Changing a nanobody against a Halobacteriovorax DUF192 protein

Target, a DUF192 domain-containing protein from Halobacteriovorax: MIKFITHKTPMLIKNVILISLFLACGASSATEAGIFKGRKYVVLSTSEGKEIQTVLAISEKNKNQGLSGIKKKSFKKNHAMLFHYKKDGMRKFWMPNTYFDLDIFFLDAKLEVKYVERNVPHHPGFSEPPAIYRTKVYFSRHVLEMRSDSDLARKIKPGHKLNLKKGFFP

Starting nanobody, numbered sequentially: QVQLVESGGGLVQAGGSLRLSCAASGSVSSILATGWYRQAPGKERELVAAIVFSNGKTYYADSVKGRFTISRDNAKNTVYLQMNSLKPEDTAVYYCAAITSLDTYDYWGQGTQVTVSS

Structure prediction before any mutation:
């Protein structure tokens, strides 16, 4: 049935091709796609002025979701997720259903890095075994996650203070 | 699974002292850290002191540094909070909580009331 095939093909392919060409030509920013879509975010910076596009995980739902199910292409080397807490606490993190390794930073209330675990291994899906890695226990306010293969992340060390560059930090 | 039981709360005058105890039972060898939290009426629960079992590293909130001391008796599976120079602002329900190697959630005691009168 060539009429059925041409009906499906012209309408769907034309719309998809035109939309894809505009999106490709417009070069979507990290803040418009992936983990940033519809989410609160801030821009943090290092003392050298390097900017970090930082999505906030404030609700328990967003903290529990974390980077679960997020593909590497949607989480760039200058991106971070900040797990926001109102109070200091005991922090132990794990990464079920993840697809790239993370550096995990433990921050005080003033965004000073107190501890870091580097090259924390990802774990596709939720099944154990193999065991999902769990961090050690750290005392901190916030937790920041960045890709382990980020040169920017590798330069962030304990004692460094991140600065709020743009946005509202709750 | 782990069970935590707090004790040692009570009424004390400002400047006084109390010692809280957190006795652990069950899978106690799985405990990685124990912390003391407090919650005053109308306020959010806050961590005031904690200890990591593997290396003895401690945490104190700024509001209690120099006044509170966390310690551990491994033989009794008990963590203590020595509270000195108590202030009315220390009035709260005090909870102990434990993080274990076995799972991703915290274990909590029932809480013990501390009341500091001026």
């Amino acid at each position: 049935m060539i009429k059925f095939i041409t009906h499906k093909t012209p309408m769907l392919i034309k719309n998809v091709i035109l939309i894809s060409l505009f999106l490709a030509c417009g070069a979507s920013s990290a803040t418009e796609a992936g983990i940033f879509k519809g989410r609160k975010y801030v821009v943090l910076s290092t003392s050298e002025g390097k900017e970090i596009q930082t999505v906030l995980a404030i609700s328990e739902k967003n903290k529990n979701q974390g980077l679960s199910g997020i593909k590497k292409k949607s989480f760039k080397k200058n991106h971070a997720m900040l797990f926001h807490y109102k109070k200091d606490g005991m922090r132990k993190f794990w990464m079920p259903n993840t697809y790239f390794d993370l550096d995990i930073f433990f921050l005080d209330a003033k965004l000073e890095v107190k501890y870091v675990e580097r090259n924390v291994p990802h774990h596709p899906g939720f099944s154990e075994p193999p065991a999902i890695y769990r961090t050690k226990v750290y005392f901190s306010r916030h937790v920041l996650e960045m890709r382990s293969d980020s040169d920017l992340a590798r330069k962030i060390k304990p004692g460094h203070k991140l600065n709020l560059k743009k946005g509202f930090f709750p | 699974q782990v069970q935590l039981v707090e004790s040692g709360g009570g009424l004390v005058q400002a400047g006084g002292s109390l010692r809280l105890s957190c006795a652990a039972s069950g899978s106690v060898s799985s405990i990685l850290a124990t912390g003391w939290y407090r919650q005053a009426p109308g306020k959010e629960r806050e961590l005031v002191a904690a200890i990591v079992f593997s290396n003895g590293k401690t945490y104190y909130a700024d509001s209690v540094k120099g006044r509170f001391t966390i310690s551990r008796d491994n033989a009794k599976n008990t963590v203590y909070l020595q509270m000195n120079s108590l202030k009315p602002e220390d009035t709260a329900v005090y909870y102990c909580a434990a993080i274990t190697s076995l799972d991703t959630y915290d274990y909590w005691g029932q809480g013990t009331q501390v009341t500091v009168s001026s």

All structures and effects described here come from computational modelling rather than measurement.

1. The starting design is the first baseline. Its Tyr59 hydrogen-bonds to the target's Asp88 and packs against Asp88 and Phe139, while its CDR2 neighbours Ile51 and Lys57 barely reach the target. What happens with leucine in place of Ile51, threonine in place of Lys57 and isoleucine in place of Tyr59?

Prediction: This mutant is expected to reduce affinity sharply, and no reliable binding pose emerges. Isoleucine cannot form tyrosine's hydrogen bond, which may contribute.

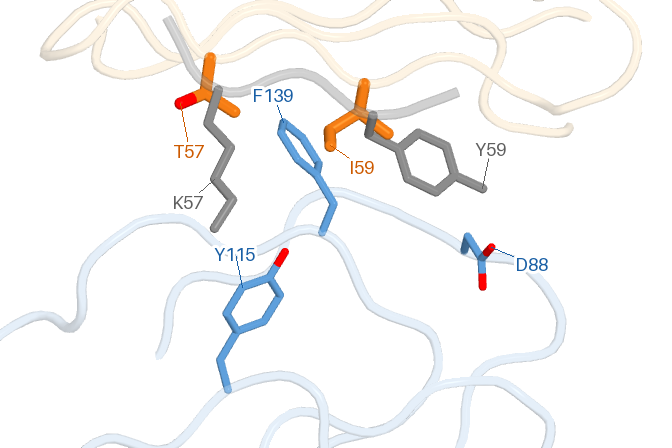
Isoleucine 59 and threonine 57 with target Asp88, Tyr115 and Phe139 (old side chains gray, new orange, target blue). In every panel, a dashed line is a polar contact in that particular model; the discussion ignores those that don't recur across predictions.

2. Binder Val52 rests on the target's Phe139, and the backbone of Thr100, in CDR3, hydrogen-bonds to target Lys92. What about leucine in place of Val52, alanine in place of Tyr59 and isoleucine in place of Thr100?

Prediction: Again the changes are expected to reduce affinity greatly. Ile100 keeps the backbone bond, but Leu52 trades Phe139 for target Val137, and Ala59 loses Asp88. Framework Tyr37 also loses its bond to the target's Met90 backbone, suggesting that the disturbance spreads.

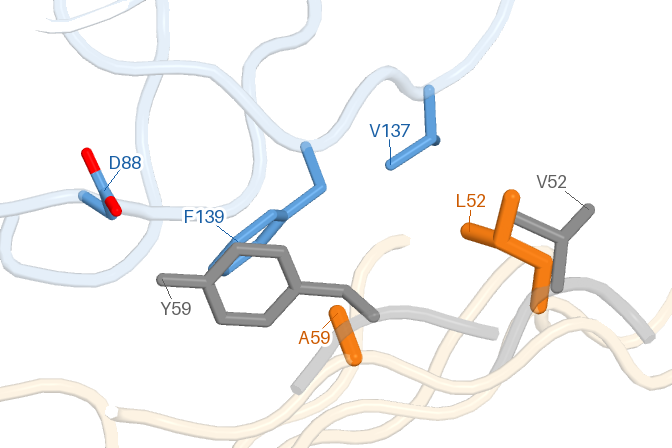
Alanine 59 and leucine 52 with target Asp88, Val137 and Phe139.

3. Ala33, in CDR1, packs against the target's Val137, and Ile51 grazes its Phe139. How does the binder fare with tryptophan in place of Ala33 and threonine in place of Ile51?

Prediction: The pair is expected to reduce affinity severely, leaving no dependable pose. Alanine's compact methyl group may suit a snug site.

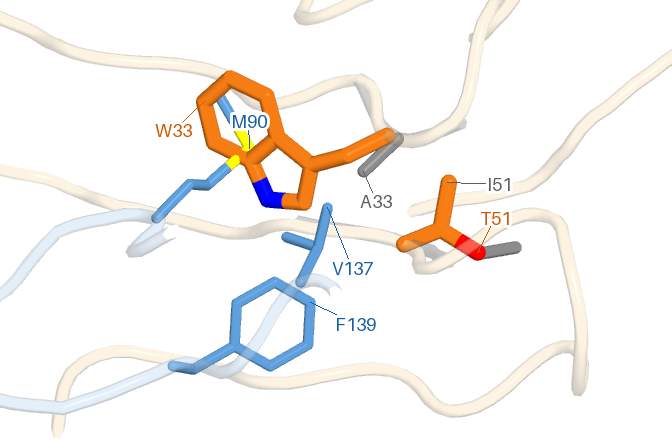
Tryptophan 33 and threonine 51, overlaid on the baseline pose, with target Met90, Val137 and Phe139.

4. Binder Thr58 only brushes the target's Phe139, beside Tyr59 and its bond to Asp88. What follows from valine in place of Thr58 and leucine in place of Tyr59?

Prediction: These changes are expected to reduce affinity steeply, and the pose is uncertain. Leucine is hydrophobic but lacks both the ring and the hydroxyl that probably anchor Tyr59.

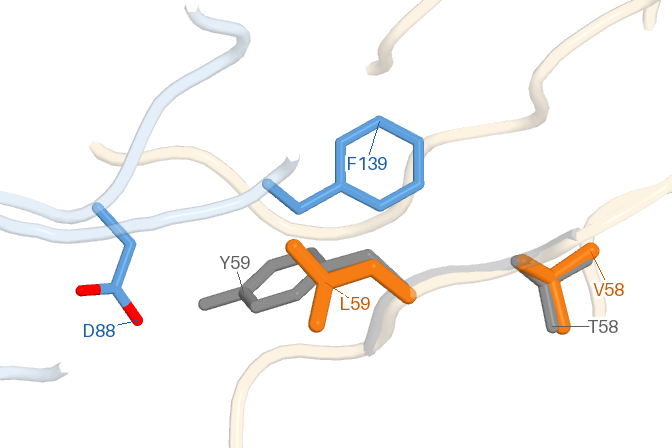
Leucine 59 and valine 58, overlaid on the baseline pose, with target Asp88 and Phe139.

5. Binder Gly35 barely meets the target's Met90, near where Ala33 touches Val137. What about serine in place of Ala33 and leucine in place of Gly35?

Prediction: With no convincing pose, this mutant is expected to reduce affinity greatly. Serine adds polarity at a hydrophobic contact, and position 35 may lack room for a side chain.

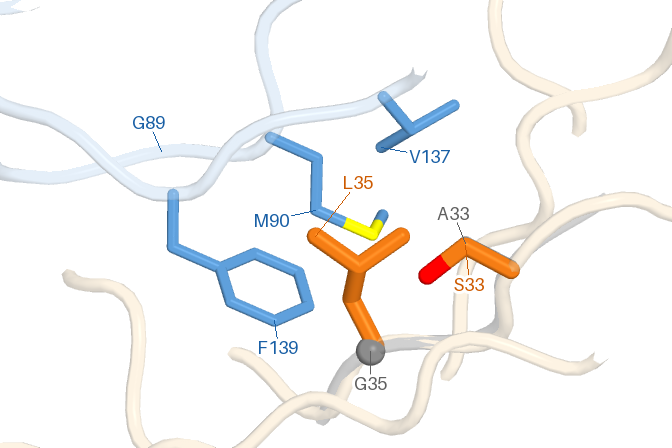
Serine 33 and leucine 35, overlaid on the baseline pose, with target Gly89, Met90, Val137 and Phe139.

6. Binder Thr34 grazes the target's Met90, Thr104 packs against its Trp94, and Tyr105 makes no lasting contact. What happens with methionine in place of Thr34, valine in place of Thr104 and histidine in place of Tyr105?

Prediction: The trio is expected to enhance affinity and becomes the baseline. Contacts at these positions stay much the same. Valine, shaped like threonine but nonpolar, may suit Trp94 better, though its contribution is not isolated.

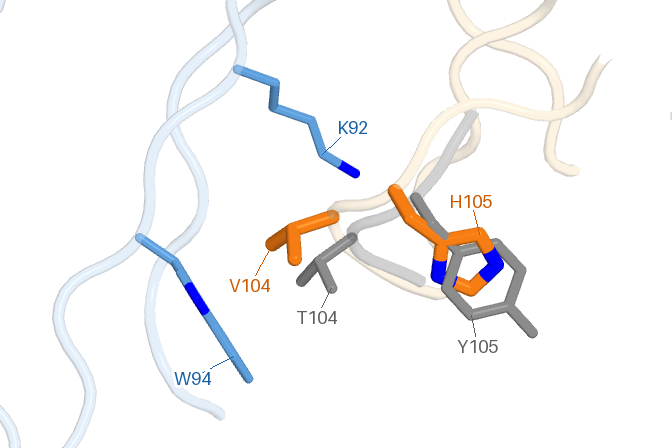
Valine 104 and histidine 105 with target Lys92 and Trp94.

7. In CDR3, Ser101 barely touches the target's Lys92, while Asp103 bonds to it through the backbone. What about proline in place of Gly35 (near target Met90), asparagine in place of Ser101 and methionine in place of Asp103?

Prediction: The mutant is expected to reduce affinity drastically and yields no trustworthy pose. Proline could crowd position 35 or distort its strand, but the other changes may share the blame.

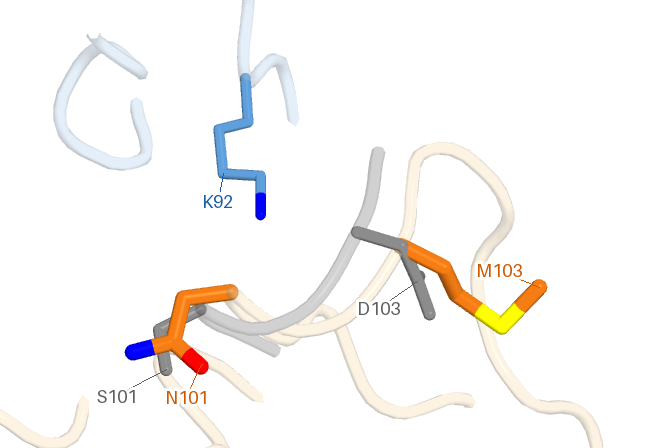
Methionine 103 and asparagine 101, overlaid on the baseline pose, with target Lys92.

8. In this baseline, Lys57 packs against and hydrogen-bonds to the target's Tyr115, Tyr59 still bonds to Asp88, and Met34 grazes Met90. What follows from isoleucine in place of Met34, leucine in place of Lys57 and asparagine in place of Tyr59?

Prediction: Together they are expected to reduce affinity greatly. Leu57 scarcely reaches Tyr115, and Asn59 keeps only Phe139, probably being too short for Asp88. Binder Tyr37 loses its Met90 bond, and binder Glu44 loses both its salt bridge to target Lys86 and its packing against Lys87.

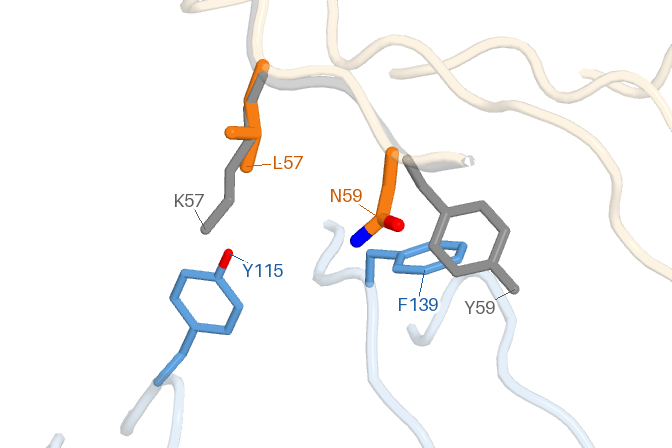
Asparagine 59 and leucine 57 with target Tyr115 and Phe139, the old binder overlaid on the new pose.

9. Binder Ile51 skims the target's Phe139, and Thr100 holds Lys92 through its backbone. How do methionine in place of Ile51 and valine in place of Thr100 fare?

Prediction: This pair is expected to enhance affinity, making it the new baseline. Both positions keep their contacts, but the pose shifts and binder Leu102 gains a backbone hydrogen bond to target Arg134. That bond may explain the gain, though which change causes it is unclear.

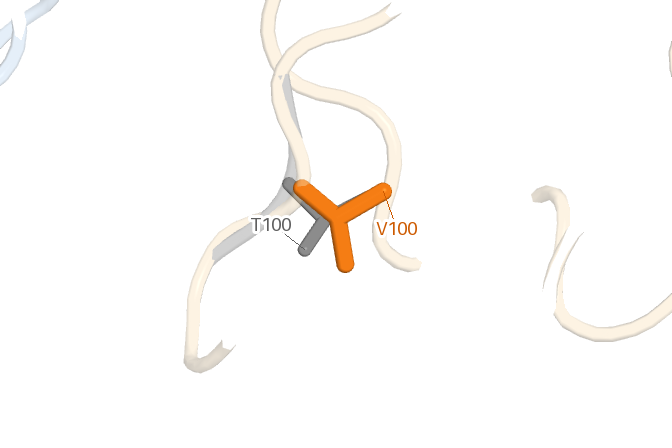
Valine in place of Thr100, with no target residue close enough to draw.

10. Binder Ala33 sits against the target's Val137, while Met34 and Met51 lightly touch Met90 and Phe139, respectively. What about isoleucine in place of both Ala33 and Met34, with lysine in place of Met51?

Prediction: The changes are expected to reduce affinity heavily, and no reliable pose is found. Every replacement tried for Ala33 is larger, so crowding is plausible, although none is tested alone.

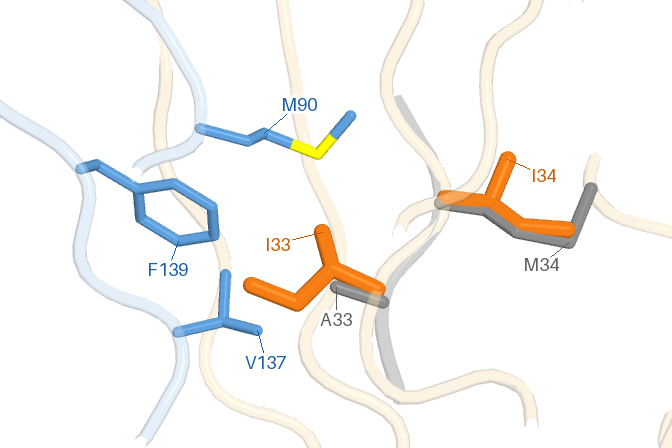
Isoleucines 33 and 34, overlaid on the baseline pose, with target Met90, Val137 and Phe139.

11. Binder Gly35 lies by the target's Met90, and Tyr59 spans Asp88 and Phe139. What happens with glutamate in place of Gly35 and phenylalanine in place of Tyr59?

Prediction: The pose is uncertain, and the mutant is expected to reduce affinity sharply. Phenylalanine lacks the hydroxyl for Asp88, and glutamate probably forces bulk and charge into a tight spot.

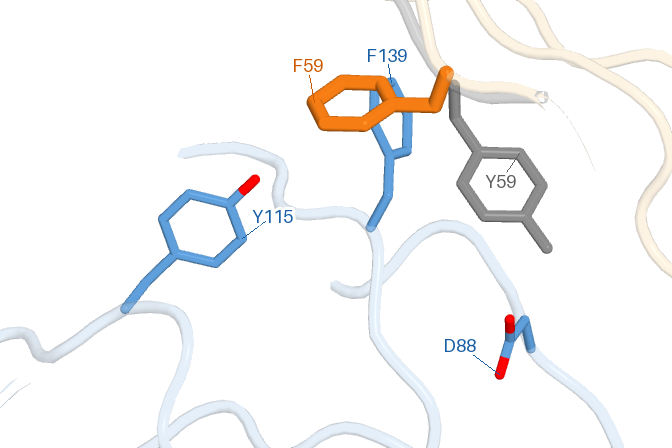
Phenylalanine 59, overlaid on the baseline pose, with target Asp88, Tyr115 and Phe139.

12. Binder Val52 packs against the target's Phe139, whereas Asp106 has no steady partner. What about isoleucine in place of Val52 and proline in place of Asp106?

Prediction: These changes are expected to enhance affinity and are carried forward. Ile52 reaches both Val137 and Phe139, whereas leucine there reached only Val137, so its branching may fit better. Pro106 makes no steady contact but may shape CDR3, as Val104 now also packs against target Lys92 and Phe93.

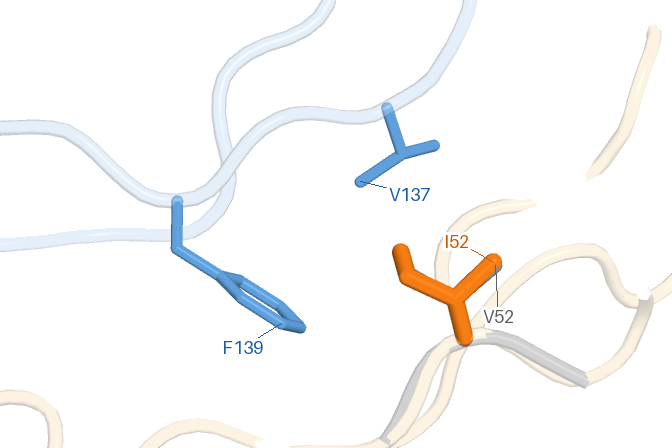
Isoleucine 52 with target Val137 and Phe139, the old binder overlaid on the new pose.

13. The backbones of binder Leu102 and Asp103 bond to the target's Arg134 and Lys92, respectively. What follows from arginine in place of Leu102 and asparagine in place of Asp103?

Prediction: Affinity is expected to stay about level, and the baseline stands. Both bonds persist, presumably because they do not rely on these side chains.

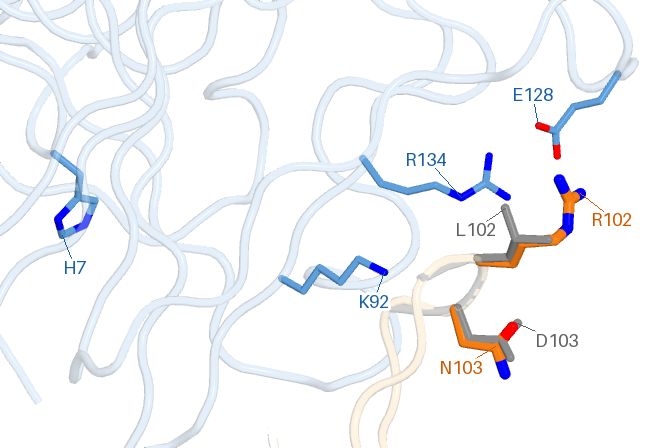
Arginine 102 and asparagine 103 with target His7, Lys92, Glu128 and Arg134.

14. Binder Ala50 packs against the target's Met90 and Phe139, and Tyr59 bonds to Asp88. How do serine in place of Ala50 and phenylalanine in place of Tyr59 fare?

Prediction: The pair is expected to reduce affinity. Ser50 keeps alanine's contacts and Phe59 still meets Phe139, but both Phe59 and framework Leu47 lose Asp88. The missing hydroxyl is the likely cause, though serine's polarity may contribute.

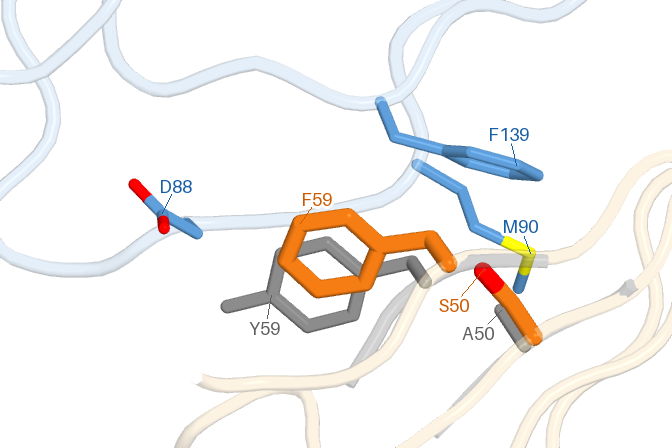
Phenylalanine 59 and serine 50 with target Asp88, Met90 and Phe139.

15. Binder Val100 and Asp103 both make backbone bonds to the target's Lys92. What about isoleucine in place of Val100 and glutamine in place of Asp103?

Prediction: Affinity is expected to remain much the same, so neither change is kept. Both bonds survive, again suggesting that the backbone matters most here.

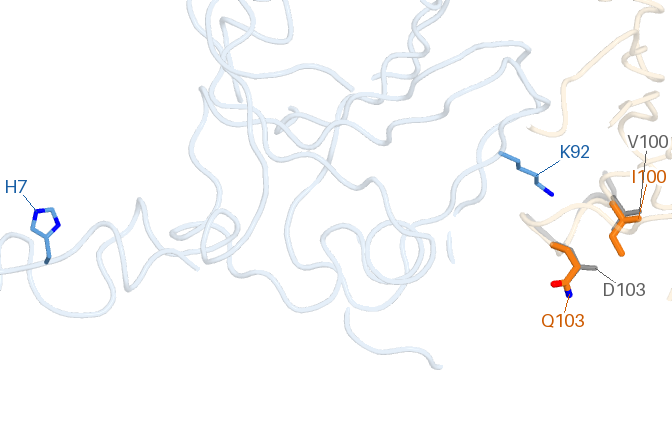
Glutamine 103 and isoleucine 100 with target His7 and Lys92.

The best design is mutant 12, which carries Met34, Met51, Ile52, Val100, Val104, His105 and Pro106. It has a confidently modelled interface and is expected to enhance affinity greatly over the start.

Its sequence: QVQLVESGGGLVQAGGSLRLSCAASGSVSSILAMGWYRQAPGKERELVAAMIFSNGKTYYADSVKGRFTISRDNAKNTVYLQMNSLKPEDTAVYYCAAIVSLDVHPYWGQGTQVTVSS

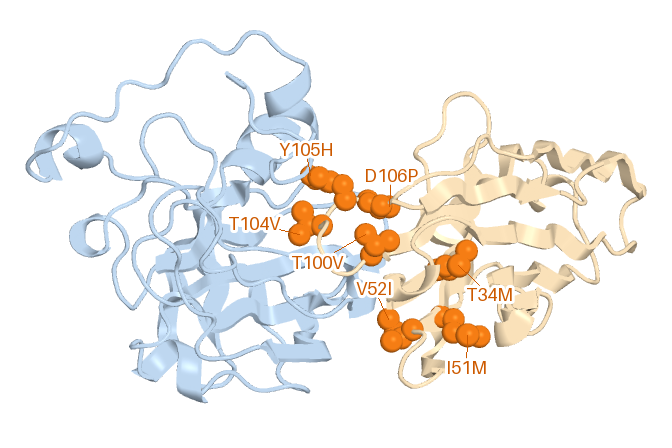
The final complex, with the target pale blue, the binder pale orange and changed side chains as orange spheres.

The predictions favor covering the target's Met90, Val137 and Phe139 with nonpolar side chains from binder Leu32, Ala33, Leu47, Ala50, Ile52 and Ile99. Around this patch, the binder's Tyr59 bonds to target Asp88, Tyr37 to the Met90 backbone and Lys57 to Tyr115, while Glu44 pairs with Lys86. CDR3 holds the target's Lys92 and Arg134 through its backbone, tolerates some side-chain variety at 100, 102 and 103, and sets Val104 against target Phe93 and Trp94. The predictions argue against replacing Tyr59 or enlarging Ala33 or Gly35: every such mutant fares worse, although each also carries other changes.